Student: What is the target, and where does the binder sit?

Tutor: It is an ASCH domain-containing protein from Actinomycetes, possibly just one domain of it. The binder, an antibody Fv, covers a site made of helices, with neighbouring strands and loops. Every structure and binding outcome here is a computed prediction, with no experimental measurement behind it.

Student: The target sequence is: MSVAFTEAAVLNRSKTVTRRKGWWEDRRGRRILTRGTRLTLCRKVMGRKPGEPLVRLCDVEVISVRREPLAAVMGPYTITPAGKVIWTELVAEGFPDLEPMEFMRRYFIDPQGIELADDVTRIEWRYLEEARR

The starting binder is: VH: DVQLQESGPSLVKPSQTLSLTCSVTGDSITNSGWSWIRKFPGNRLEYMGYVRYKGFTSYNPSLKSRISITRDTSKNQYYLDLNSVTTEDTATYYCANLFKDYWGQGTLVTVSA VL: DIVLTQSPATLSVTPGNSVSLSCRASQSVLNFLHWYQQKSHESPRLLIKYAMFRTSGIPSRFSGSGSGTDFTLSINSVETEDFGMYFCQQLFSGNHTFGGGTKLEIK

The predicted pose of the binder on its target:
């Protein structure tokens, strides 16, 4: 799975959620991801130049997968002692400093034509220990 | 300490193009959305449009035939061009980032013969 | 496109009393509605994000509620610095329209 926009958040393990237009079911209606599925997170899967290697960052295990409206990114929040609103879903996506509307427009609405009411696949994972060697 | 500053003419003749510049200091304009808003006499606010990531634009449909919002990331500036102005375009013009709550001081533009 | 109707247009209040300002959308904007205050000769100031979240530094006497089409800004115990214009704005569509405003004035 490609994480080109959030590599730093993957490397520091703060990214635990991604939302994708697909990844729900295959052409036969079977689920692509379920709890326990193992994924390798990569810098770049598609569009590599000839001879460019696949860069593997880490392995994760899927802990939940669901369909939800894109607007659900505005889920739970916390407030810092200084009064700053921290959007928990944006932190988990690896974009702690974006406003929710900026995140949704930049990565979903503008490039993909996904509207706020349209369903996306929310995928949550935990990080697996790196192999020692 | 982000600052937005509008600049341009305070007087424009009918049928001309109103051109304004917003200069942004303290933050880069590259990765956010940047808006123009105007306040008419009588205290009505109107959203005019914005330019955002990769130069995508979105405009108020009532203005779409006359408006252009552009940016120059190397100068950290973005621009408003409003064509074919009339006296009804007399307003205080604000540049703003509505996502981060940054506003300029506003500049009054009068359209008069 | 999405029209926001604010009512009342003018609200006269004695300091210390509480008020509610209404904003109604012509179609659902979910919770993508902001509230602004604008005093004479100042730029607009964001009070409430996403229907209910006070911006940093906004007094707790301001609160927002509602979702969908009907939204309310409440000011508990109005203070003299609260007089001015109040606007709602929706961010659901790409045309981030403002409401017509409510003028809060001293009675």
């Amino acid at each position: 799975m490609s994480v080109a926009f959030t590599e730093a958040a993957v490397l520091n393990r703060s990214k635990t959620v991604t939302r994708r237009k697909g990844w729900w079911e295959d052409r036969r209606g079977r689920r692509i991801l379920t709890r326990g599925t193992r994924l390798t997170l990569c810098r770049k899967v598609m569009g590599r130049k000839p001879g460019e290697p696949l860069v593997r960052l880490c392995d994760v295990e899927v802990i939940s997968v669901r369909r939800e409206p894109l607007a659900a990114v505005m889920g739970p929040y916390t407030i810092t002692p200084a009064g700053k609103v921290i959007w928990t879903e944006l932190v988990a996506e690896g974009f702690p400093d974006l406003e929710p509307m900026e995140f949704m427009r930049r990565y979903f609405i503008d490039p993909q034509g996904i509207e706020l009411a349209d369903d996306v696949t929310r995928i949550e994972w935990r990080y697996l220990e790196e192999a020692r060697r | 300490d982000v600052q937005l500053q509008e600049s341009g003419p305070s007087l424009v003749k009918p049928s001309q193009t109103l051109s304004l510049t917003c200069s942004v200091t303290g933050d880069s304009i590259t990765n956010s959305g940047w808006s123009w808003i105007r306040k008419f006499p009588g205290n009505r606010l109107e959203y005019m449009g914005y330019v955002r990531y990769k130069g995508f634009t979105s405009y108020n449909p009532s203005l779409k035939s006359r408006i252009s919002i552009t940016r120059d990331t190397s100068k950290n500036q973005y621009y408003l061009d409003l064509n074919s102005v009339t006296t009804e375009d007399t307003a205080t013009y604000y540049c703003a980032n509505l996502f981060k709550d940054y506003w300029g001081q506003g500049t009054l533009v009068t359209v008069s013969a | 496109d999405i029209v926001l109707t604010q009512s009342p247009a003018t609200l006269s209040v004695t300091p210390g009393n509480s008020v509610s300002l209404s904003c109604r959308a012509s179609q659902s904007v979910l919770n993508f509605l902001h509230w602004y205050q604008q005093k004479s000769h100042e730029s607009p100031r964001l009070l409430i994000k996403y229907a209910m979240f006070r911006t940093s530094g906004i007094p707790s006497r301001f609160s927002g509620s509602g979702s969908g089409t009907d939204f309310t800004l409440s000011i508990n115990s109005v203070e003299t610095e609260d007089f001015g214009m109040y606007f709602c704005q929706q961010l659901f569509s790409g045309n981030h329209t403002f409401g017509g405003g409510t003028k809060l004035e001293i009675k």

Numbering runs sequentially along each chain. H: and L: mark the binder's heavy and light chains, and unprefixed residues are the target's. Each trial is compared with the reference, the best design so far.

How would you classify H:p.Lys54Phe/H:p.Leu98Glu/H:p.Phe99Leu?

Tutor: Strongly affinity-enhancing in the prediction, so it becomes the reference. In CDR-H2, H:Lys54 has no steady contact, whereas H:Phe54 packs against Pro111. In CDR-H3, H:Leu99 keeps the phenylalanine's contact with Met101 using less bulk, and position 98 makes no lasting contact either way. L:Asn31 also reaches Met74. This trial cannot divide the credit among the substitutions.

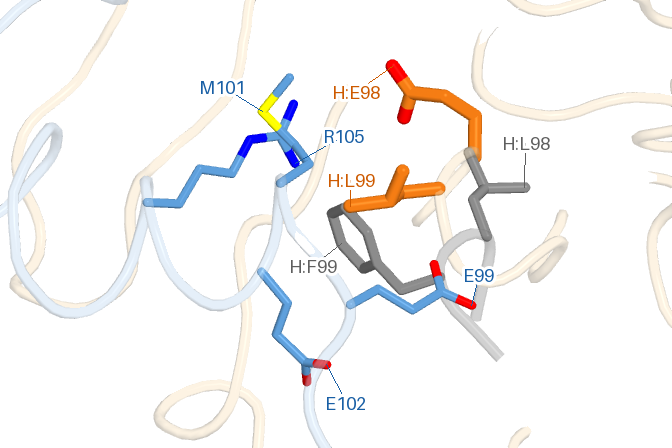
H:p.Phe99Leu and H:p.Leu98Glu near Glu99, Met101, Glu102 and Arg105, with old side chains gray, new ones orange and target residues blue. These views use one predicted model apiece and draw its polar contacts as dashes; the text counts only contacts that most of the models share.

Student: Is it true that L:p.Phe53Ser/L:p.Phe92Asp would impair recognition?

Tutor: True, predicted recognition is severely impaired. In the reference, L:Phe53 in CDR-L2 lies against Tyr77, Val85 and Trp87, and L:Phe92 in CDR-L3 against Leu116. The variant has no reliable pose, so its contacts are unknown. Small polar side chains probably cover these hydrophobic surfaces poorly.

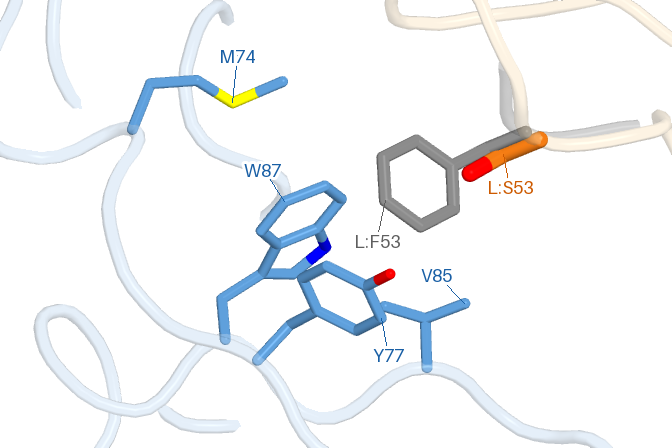
L:p.Phe53Ser, laid onto the earlier pose, beside Met74, Tyr77, Val85 and Trp87.

Student: Is the binder worse after L:p.Gly94Arg?

Tutor: No, it is predicted to bind better, and this becomes the reference. The CDR-L3 glycine makes no steady contact. Arginine forms salt bridges with Asp110 and Glu115 and hydrogen-bonds to the Ile109 backbone, so a long, positive side chain seems to suit this acidic patch. Meanwhile H:Phe56 replaces H:Phe54 against Pro111, and L:Asn31 leaves Met74.

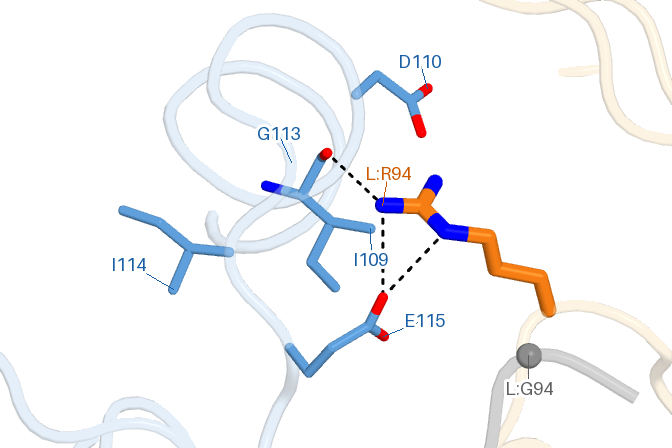
L:p.Gly94Arg with Ile109, Asp110 and Glu115.

Student: Does H:p.Leu99Phe/L:p.Phe32Tyr enhance binding?

Tutor: No, it reduces predicted binding. H:Phe99 meets Glu102 and Arg105 instead of Met101. In CDR-L1, L:Tyr32 keeps the phenylalanine's packing against Ala71, Met74, Met101, Met104 and Leu116, adding a hydrogen bond to the Ala71 backbone. However, L:Tyr50 loses its packing on Glu99 and its bond to the Met101 backbone. Either substitution could be responsible.

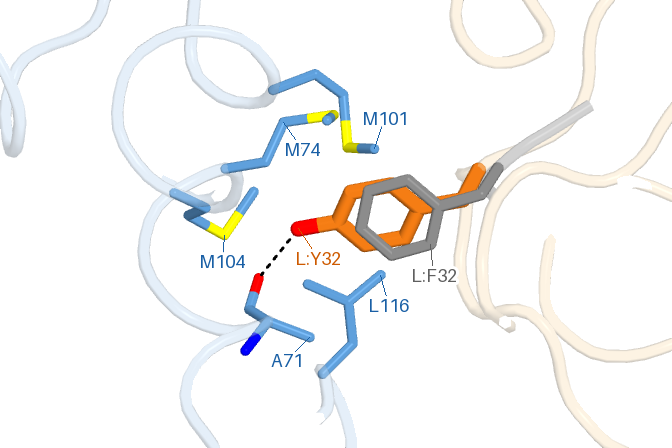
L:p.Phe32Tyr among Ala71, Met74, Met101, Met104 and Leu116.

Student: How does H:p.Arg52Asn/H:p.Ser58Tyr classify?

Tutor: As affinity-enhancing in the model, and it is carried forward. H:Arg52 in CDR-H2 forms a salt bridge with Asp110 but sits close to the likewise positive Arg105. Asparagine hydrogen-bonds to Asp110 and plausibly relieves that repulsion. H:Tyr50 gains packing on Arg105 and Asp110, and the H:Gly33 backbone bonds to Glu102, though H:Phe56 loses contacts. Neither residue at position 58 steadily touches the target, but an indirect contribution remains possible.

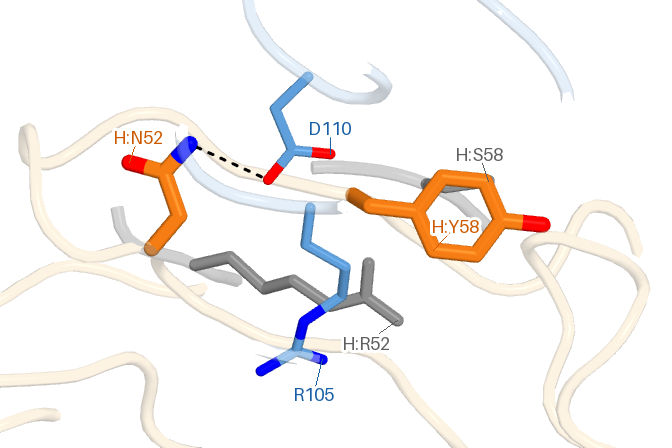
H:p.Arg52Asn and H:p.Ser58Tyr with Arg105 and Asp110.

Student: Would L:p.Tyr50Arg/L:p.Phe92Leu/L:p.Arg94Lys impair recognition?

Tutor: Yes, a large impairment is predicted. L:Tyr50 in CDR-L2 packs against Met74, Trp87, Glu99 and Pro100, and hydrogen-bonds to Glu99 and the Met101 backbone. L:Phe92 covers Leu116, while L:Arg94 now rests on Ile109 and pairs with Asp110. No trustworthy pose emerges for the variant. Replacing the tyrosine is the most drastic chemical change, but blaming it is only an inference.

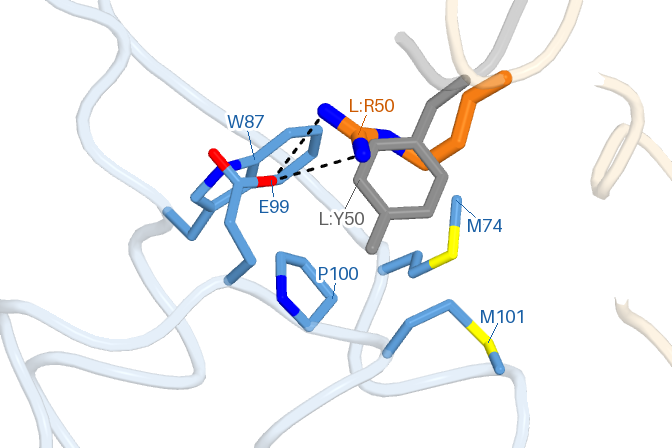
L:p.Tyr50Arg with Met74, Trp87, Glu99, Pro100 and Met101.

Student: Does H:p.Phe54Leu make a worse binder?

Tutor: No, it is expected to bind about the same, and the reference stays. H:Phe54 now lies against Phe5 and Arg106, whereas leucine finds no steady partner. Those ring contacts appear to contribute little.

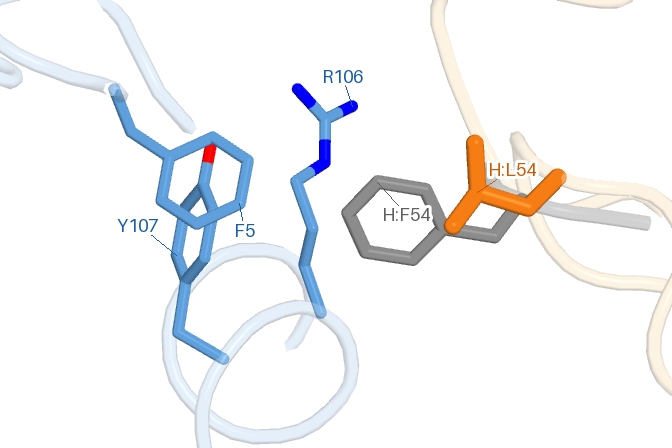
H:p.Phe54Leu near Phe5, Arg106 and Tyr107.

Student: Is binding enhanced by H:p.Ser32Gly/H:p.Tyr53Ile/H:p.Leu99Asn?

Tutor: No, computed binding falls. Position 32 in CDR-H1 only grazes the target before and after, and H:Ile53 in CDR-H2 packs on Arg106 as the tyrosine does. H:Asn99 keeps leucine's contact with Glu99 and bonds to Glu102, but gives up Met101. The backbone bonds from H:Asn31 to Arg106 and H:Gly33 to Glu102 disappear, and H:Glu98 comes close to the similarly charged Glu102. Any of these changes might contribute.

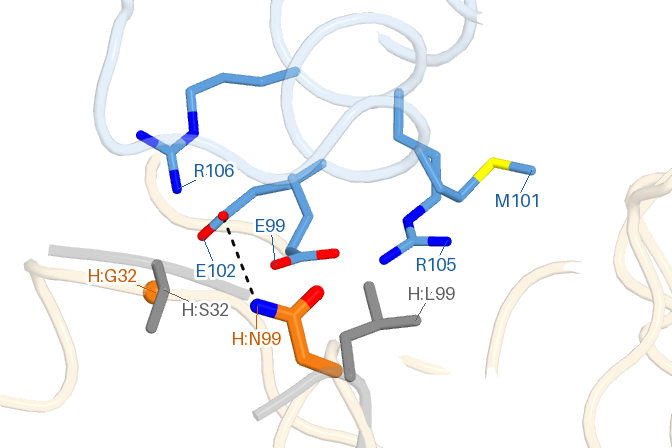
H:p.Leu99Asn and H:p.Ser32Gly with Glu99, Met101, Glu102, Arg105 and Arg106.

Student: Which class does H:p.Tyr50Gly fall into?

Tutor: Strongly affinity-reducing, by prediction. This CDR-H2 tyrosine packs against Arg105 and Asp110 and hydrogen-bonds to Asp110, and glycine does none of that. H:Gly33 and H:Phe54 also lose their contacts. New bonds from H:Tyr53 to the Arg106 backbone and from the L:Leu91 backbone to Arg105 apparently cannot compensate.

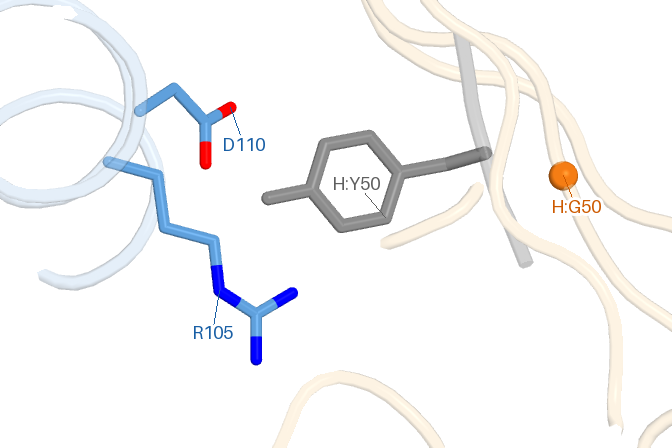
H:p.Tyr50Gly beside Arg105 and Asp110.

Student: Is it true that H:p.Tyr50Leu would impair recognition?

Tutor: True, and sharply so in the model. Leucine makes no lasting contact with Arg105 or Asp110. L:His96 gains a bond to Arg105, but H:Gly33 again loses Glu102. Hydrophobic bulk alone seems insufficient where tyrosine offers a flat ring and a hydroxyl.

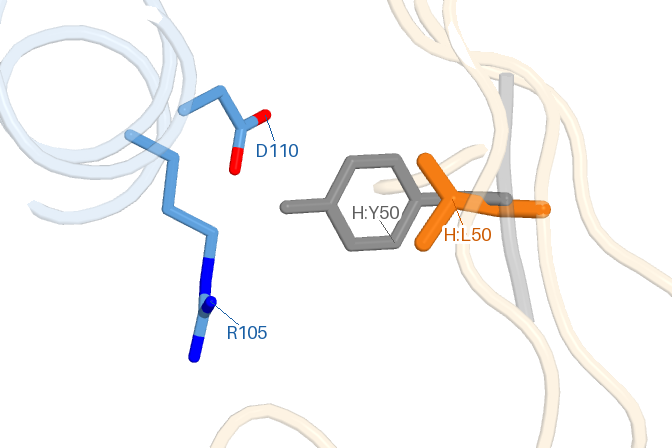
H:p.Tyr50Leu beside Arg105 and Asp110.

Student: Is the binder worse with H:p.Leu99Phe alone?

Tutor: Yes, it is predicted to bind worse. Leucine packs on Glu99 and Met101. Phenylalanine keeps Met101 but trades Glu99 for Glu102 and Arg105, and the backbone bonds of H:Asn31 and H:Gly33 vanish. The ring may be too bulky here. This suggests that leucine contributes to the first trial's gain, and that the earlier paired loss need not come from L:Tyr32.

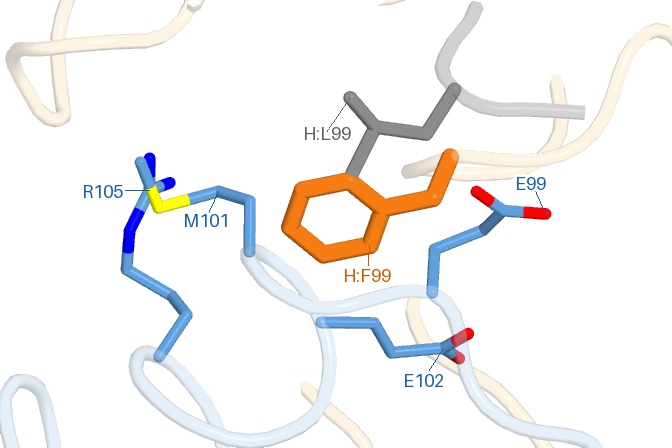
H:p.Leu99Phe with Glu99, Met101, Glu102 and Arg105.

Student: Does L:p.Phe32Val/L:p.Tyr50Arg enhance binding?

Tutor: No, modelled binding drops greatly. The smaller L:Val32 retains Met101 and Leu116 but loses Ala71, Met74 and Met104. L:Arg50 still touches Met74 and Trp87 and forms a salt bridge with Glu99, yet lacks the Pro100 packing and the Met101 backbone bond. The salt bridge seems a poor exchange for two aromatic rings.

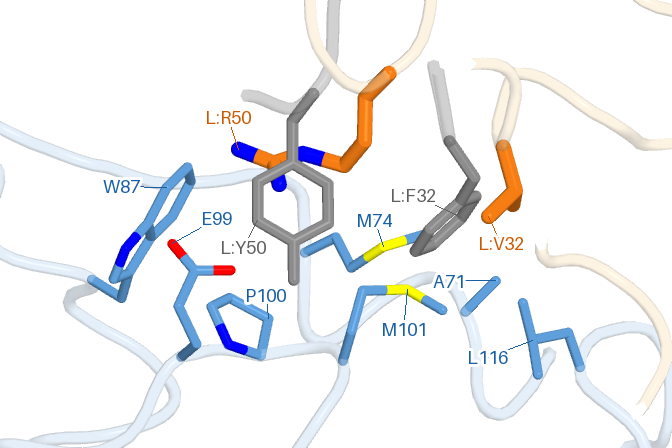
L:p.Tyr50Arg and L:p.Phe32Val with Ala71, Met74, Trp87, Glu99, Pro100, Met101 and Leu116.

Student: How would you classify H:p.Gly33Arg/L:p.Phe92Tyr?

Tutor: Strongly affinity-reducing, as computed. In CDR-H1, H:Arg33 trades glycine's backbone bond to Glu102 for a salt bridge with Asp110, while pressing its positive charge against Arg105. H:Tyr50 loses its hold on Arg105 and Asp110. L:Tyr92 still covers Leu116, so the arginine is the likelier cause, though it is not tested alone.

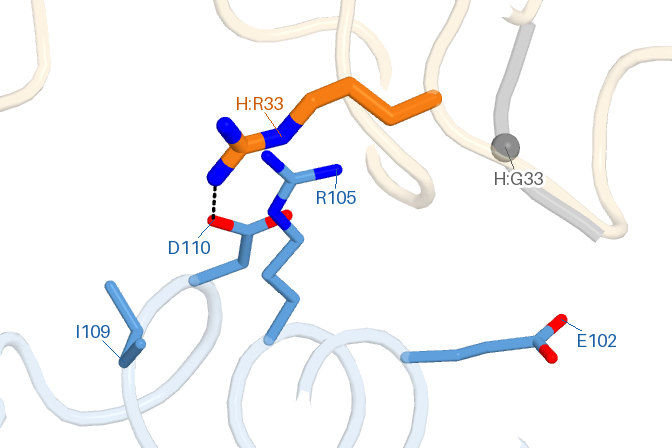
H:p.Gly33Arg with Glu102, Arg105, Ile109 and Asp110.

Student: Would recognition suffer with H:p.Tyr50Asn/L:p.Tyr50Asp?

Tutor: Yes, the predicted loss is large. H:Asn50 keeps no steady contact with Arg105 or Asp110. L:Asp50 retains only the Met74 packing and puts a negative charge beside Glu99. Both look unfavorable, but since other replacements of H:Tyr50 cost so much alone, the aspartate's share is unclear.

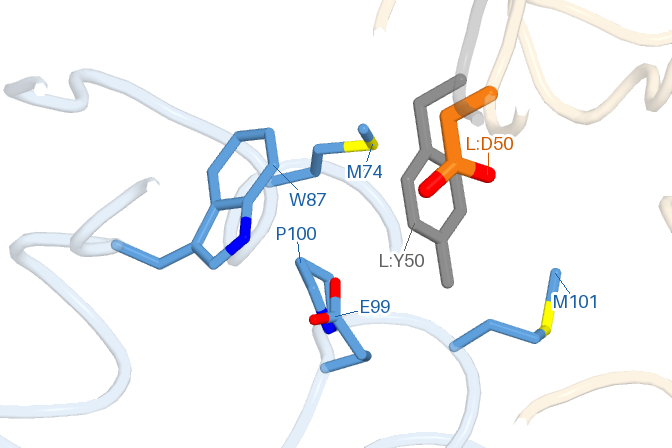
L:p.Tyr50Asp with Met74, Trp87, Glu99, Pro100 and Met101.

Student: Does H:p.Leu99Tyr leave the binder worse off?

Tutor: Yes, weaker binding is expected. Like phenylalanine, tyrosine keeps Met101 and swaps Glu99 for Glu102 and Arg105. L:His96 gains contact with Arg105, but H:Gly33 loses its Glu102 bond and L:Leu91 leaves Met101. A ring here again seems to disturb its neighbours.

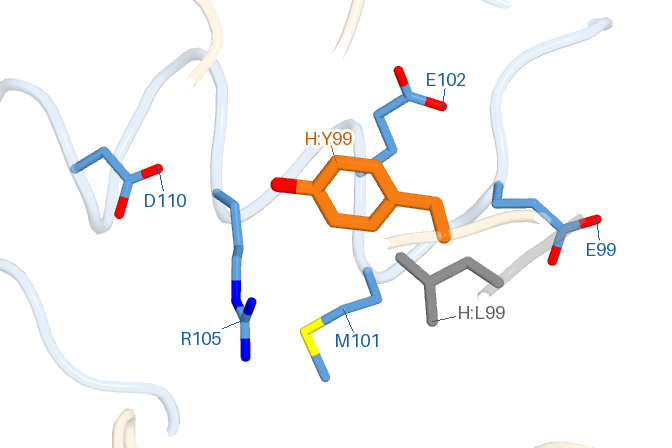
H:p.Leu99Tyr with Glu99, Met101, Glu102, Arg105 and Asp110.

Student: Does H:p.Phe54His/L:p.Tyr50Arg improve binding?

Tutor: No, it greatly reduces predicted binding. H:His54 loses Phe5 and Arg106. L:Arg50 keeps Met74 and Trp87 but none of the tyrosine's contacts with Glu99, Pro100 or Met101, and L:Phe53 slips off Val85. Since leucine at H:54 sheds the same contacts with little effect, suspicion falls mainly on L:Arg50.

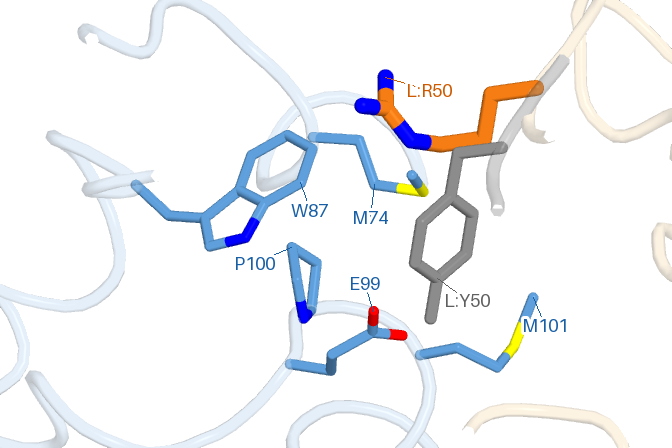
L:p.Tyr50Arg beside Met74, Trp87, Glu99, Pro100 and Met101.

Student: How does H:p.Tyr50Ser classify?

Tutor: As strongly affinity-reducing in the prediction. Serine has a hydroxyl but makes no steady contact with Arg105 or Asp110, and H:Gly33 and H:Phe54 lose their partners too. Together with glycine and leucine, this suggests that the position needs tyrosine's combination of reach, ring and hydroxyl.

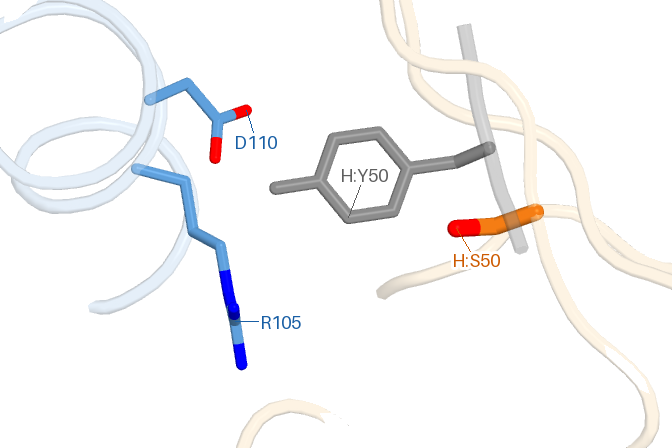
H:p.Tyr50Ser beside Arg105 and Asp110.

Student: Which design is best overall?

Tutor: The one carrying H:p.Arg52Asn/H:p.Lys54Phe/H:p.Ser58Tyr/H:p.Leu98Glu/H:p.Phe99Leu/L:p.Gly94Arg. It is predicted to bind far better than the starting design, with a confidently modelled interface.

Its sequence is: VH: DVQLQESGPSLVKPSQTLSLTCSVTGDSITNSGWSWIRKFPGNRLEYMGYVNYFGFTYYNPSLKSRISITRDTSKNQYYLDLNSVTTEDTATYYCANELKDYWGQGTLVTVSA VL: DIVLTQSPATLSVTPGNSVSLSCRASQSVLNFLHWYQQKSHESPRLLIKYAMFRTSGIPSRFSGSGSGTDFTLSINSVETEDFGMYFCQQLFSRNHTFGGGTKLEIK

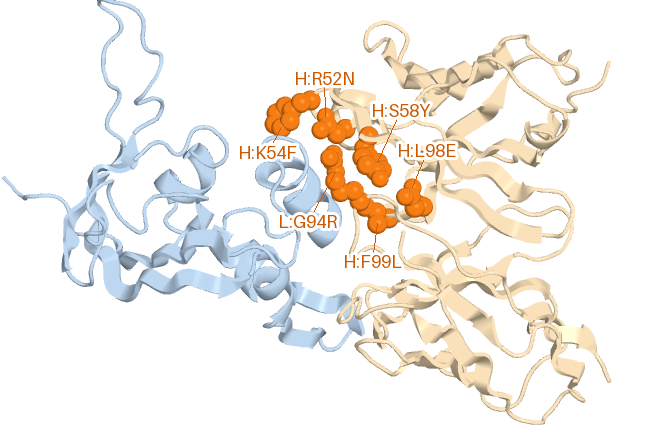
The whole final complex, with the target pale blue, the binder pale orange and side chains that differ from the start as orange spheres.

Student: What does this target want from a binder?

Tutor: Around Arg105 and Asp110, the predictions favor H:Tyr50, neutral H:Asn52 and a small H:Gly33 whose backbone reaches Glu102. They favor a positive charge approaching Asp110 from L:Arg94, whereas arginine at H:33 or H:52 comes close to Arg105 and seems best avoided. Against Met101, H:Leu99 is preferred to either aromatic ring tried, while H:54 accepts leucine as readily as phenylalanine.

On the hydrophobic face, they favor aromatic side chains: L:Phe32 among the methionines, L:Tyr50 by Trp87 and Pro100, L:Phe53 on the strands and L:Phe92 on Leu116. That evidence comes from combined substitutions, so each position's share is uncertain. Overall, the predictions advise against trading these rings for small or charged residues, even when a new salt bridge appears.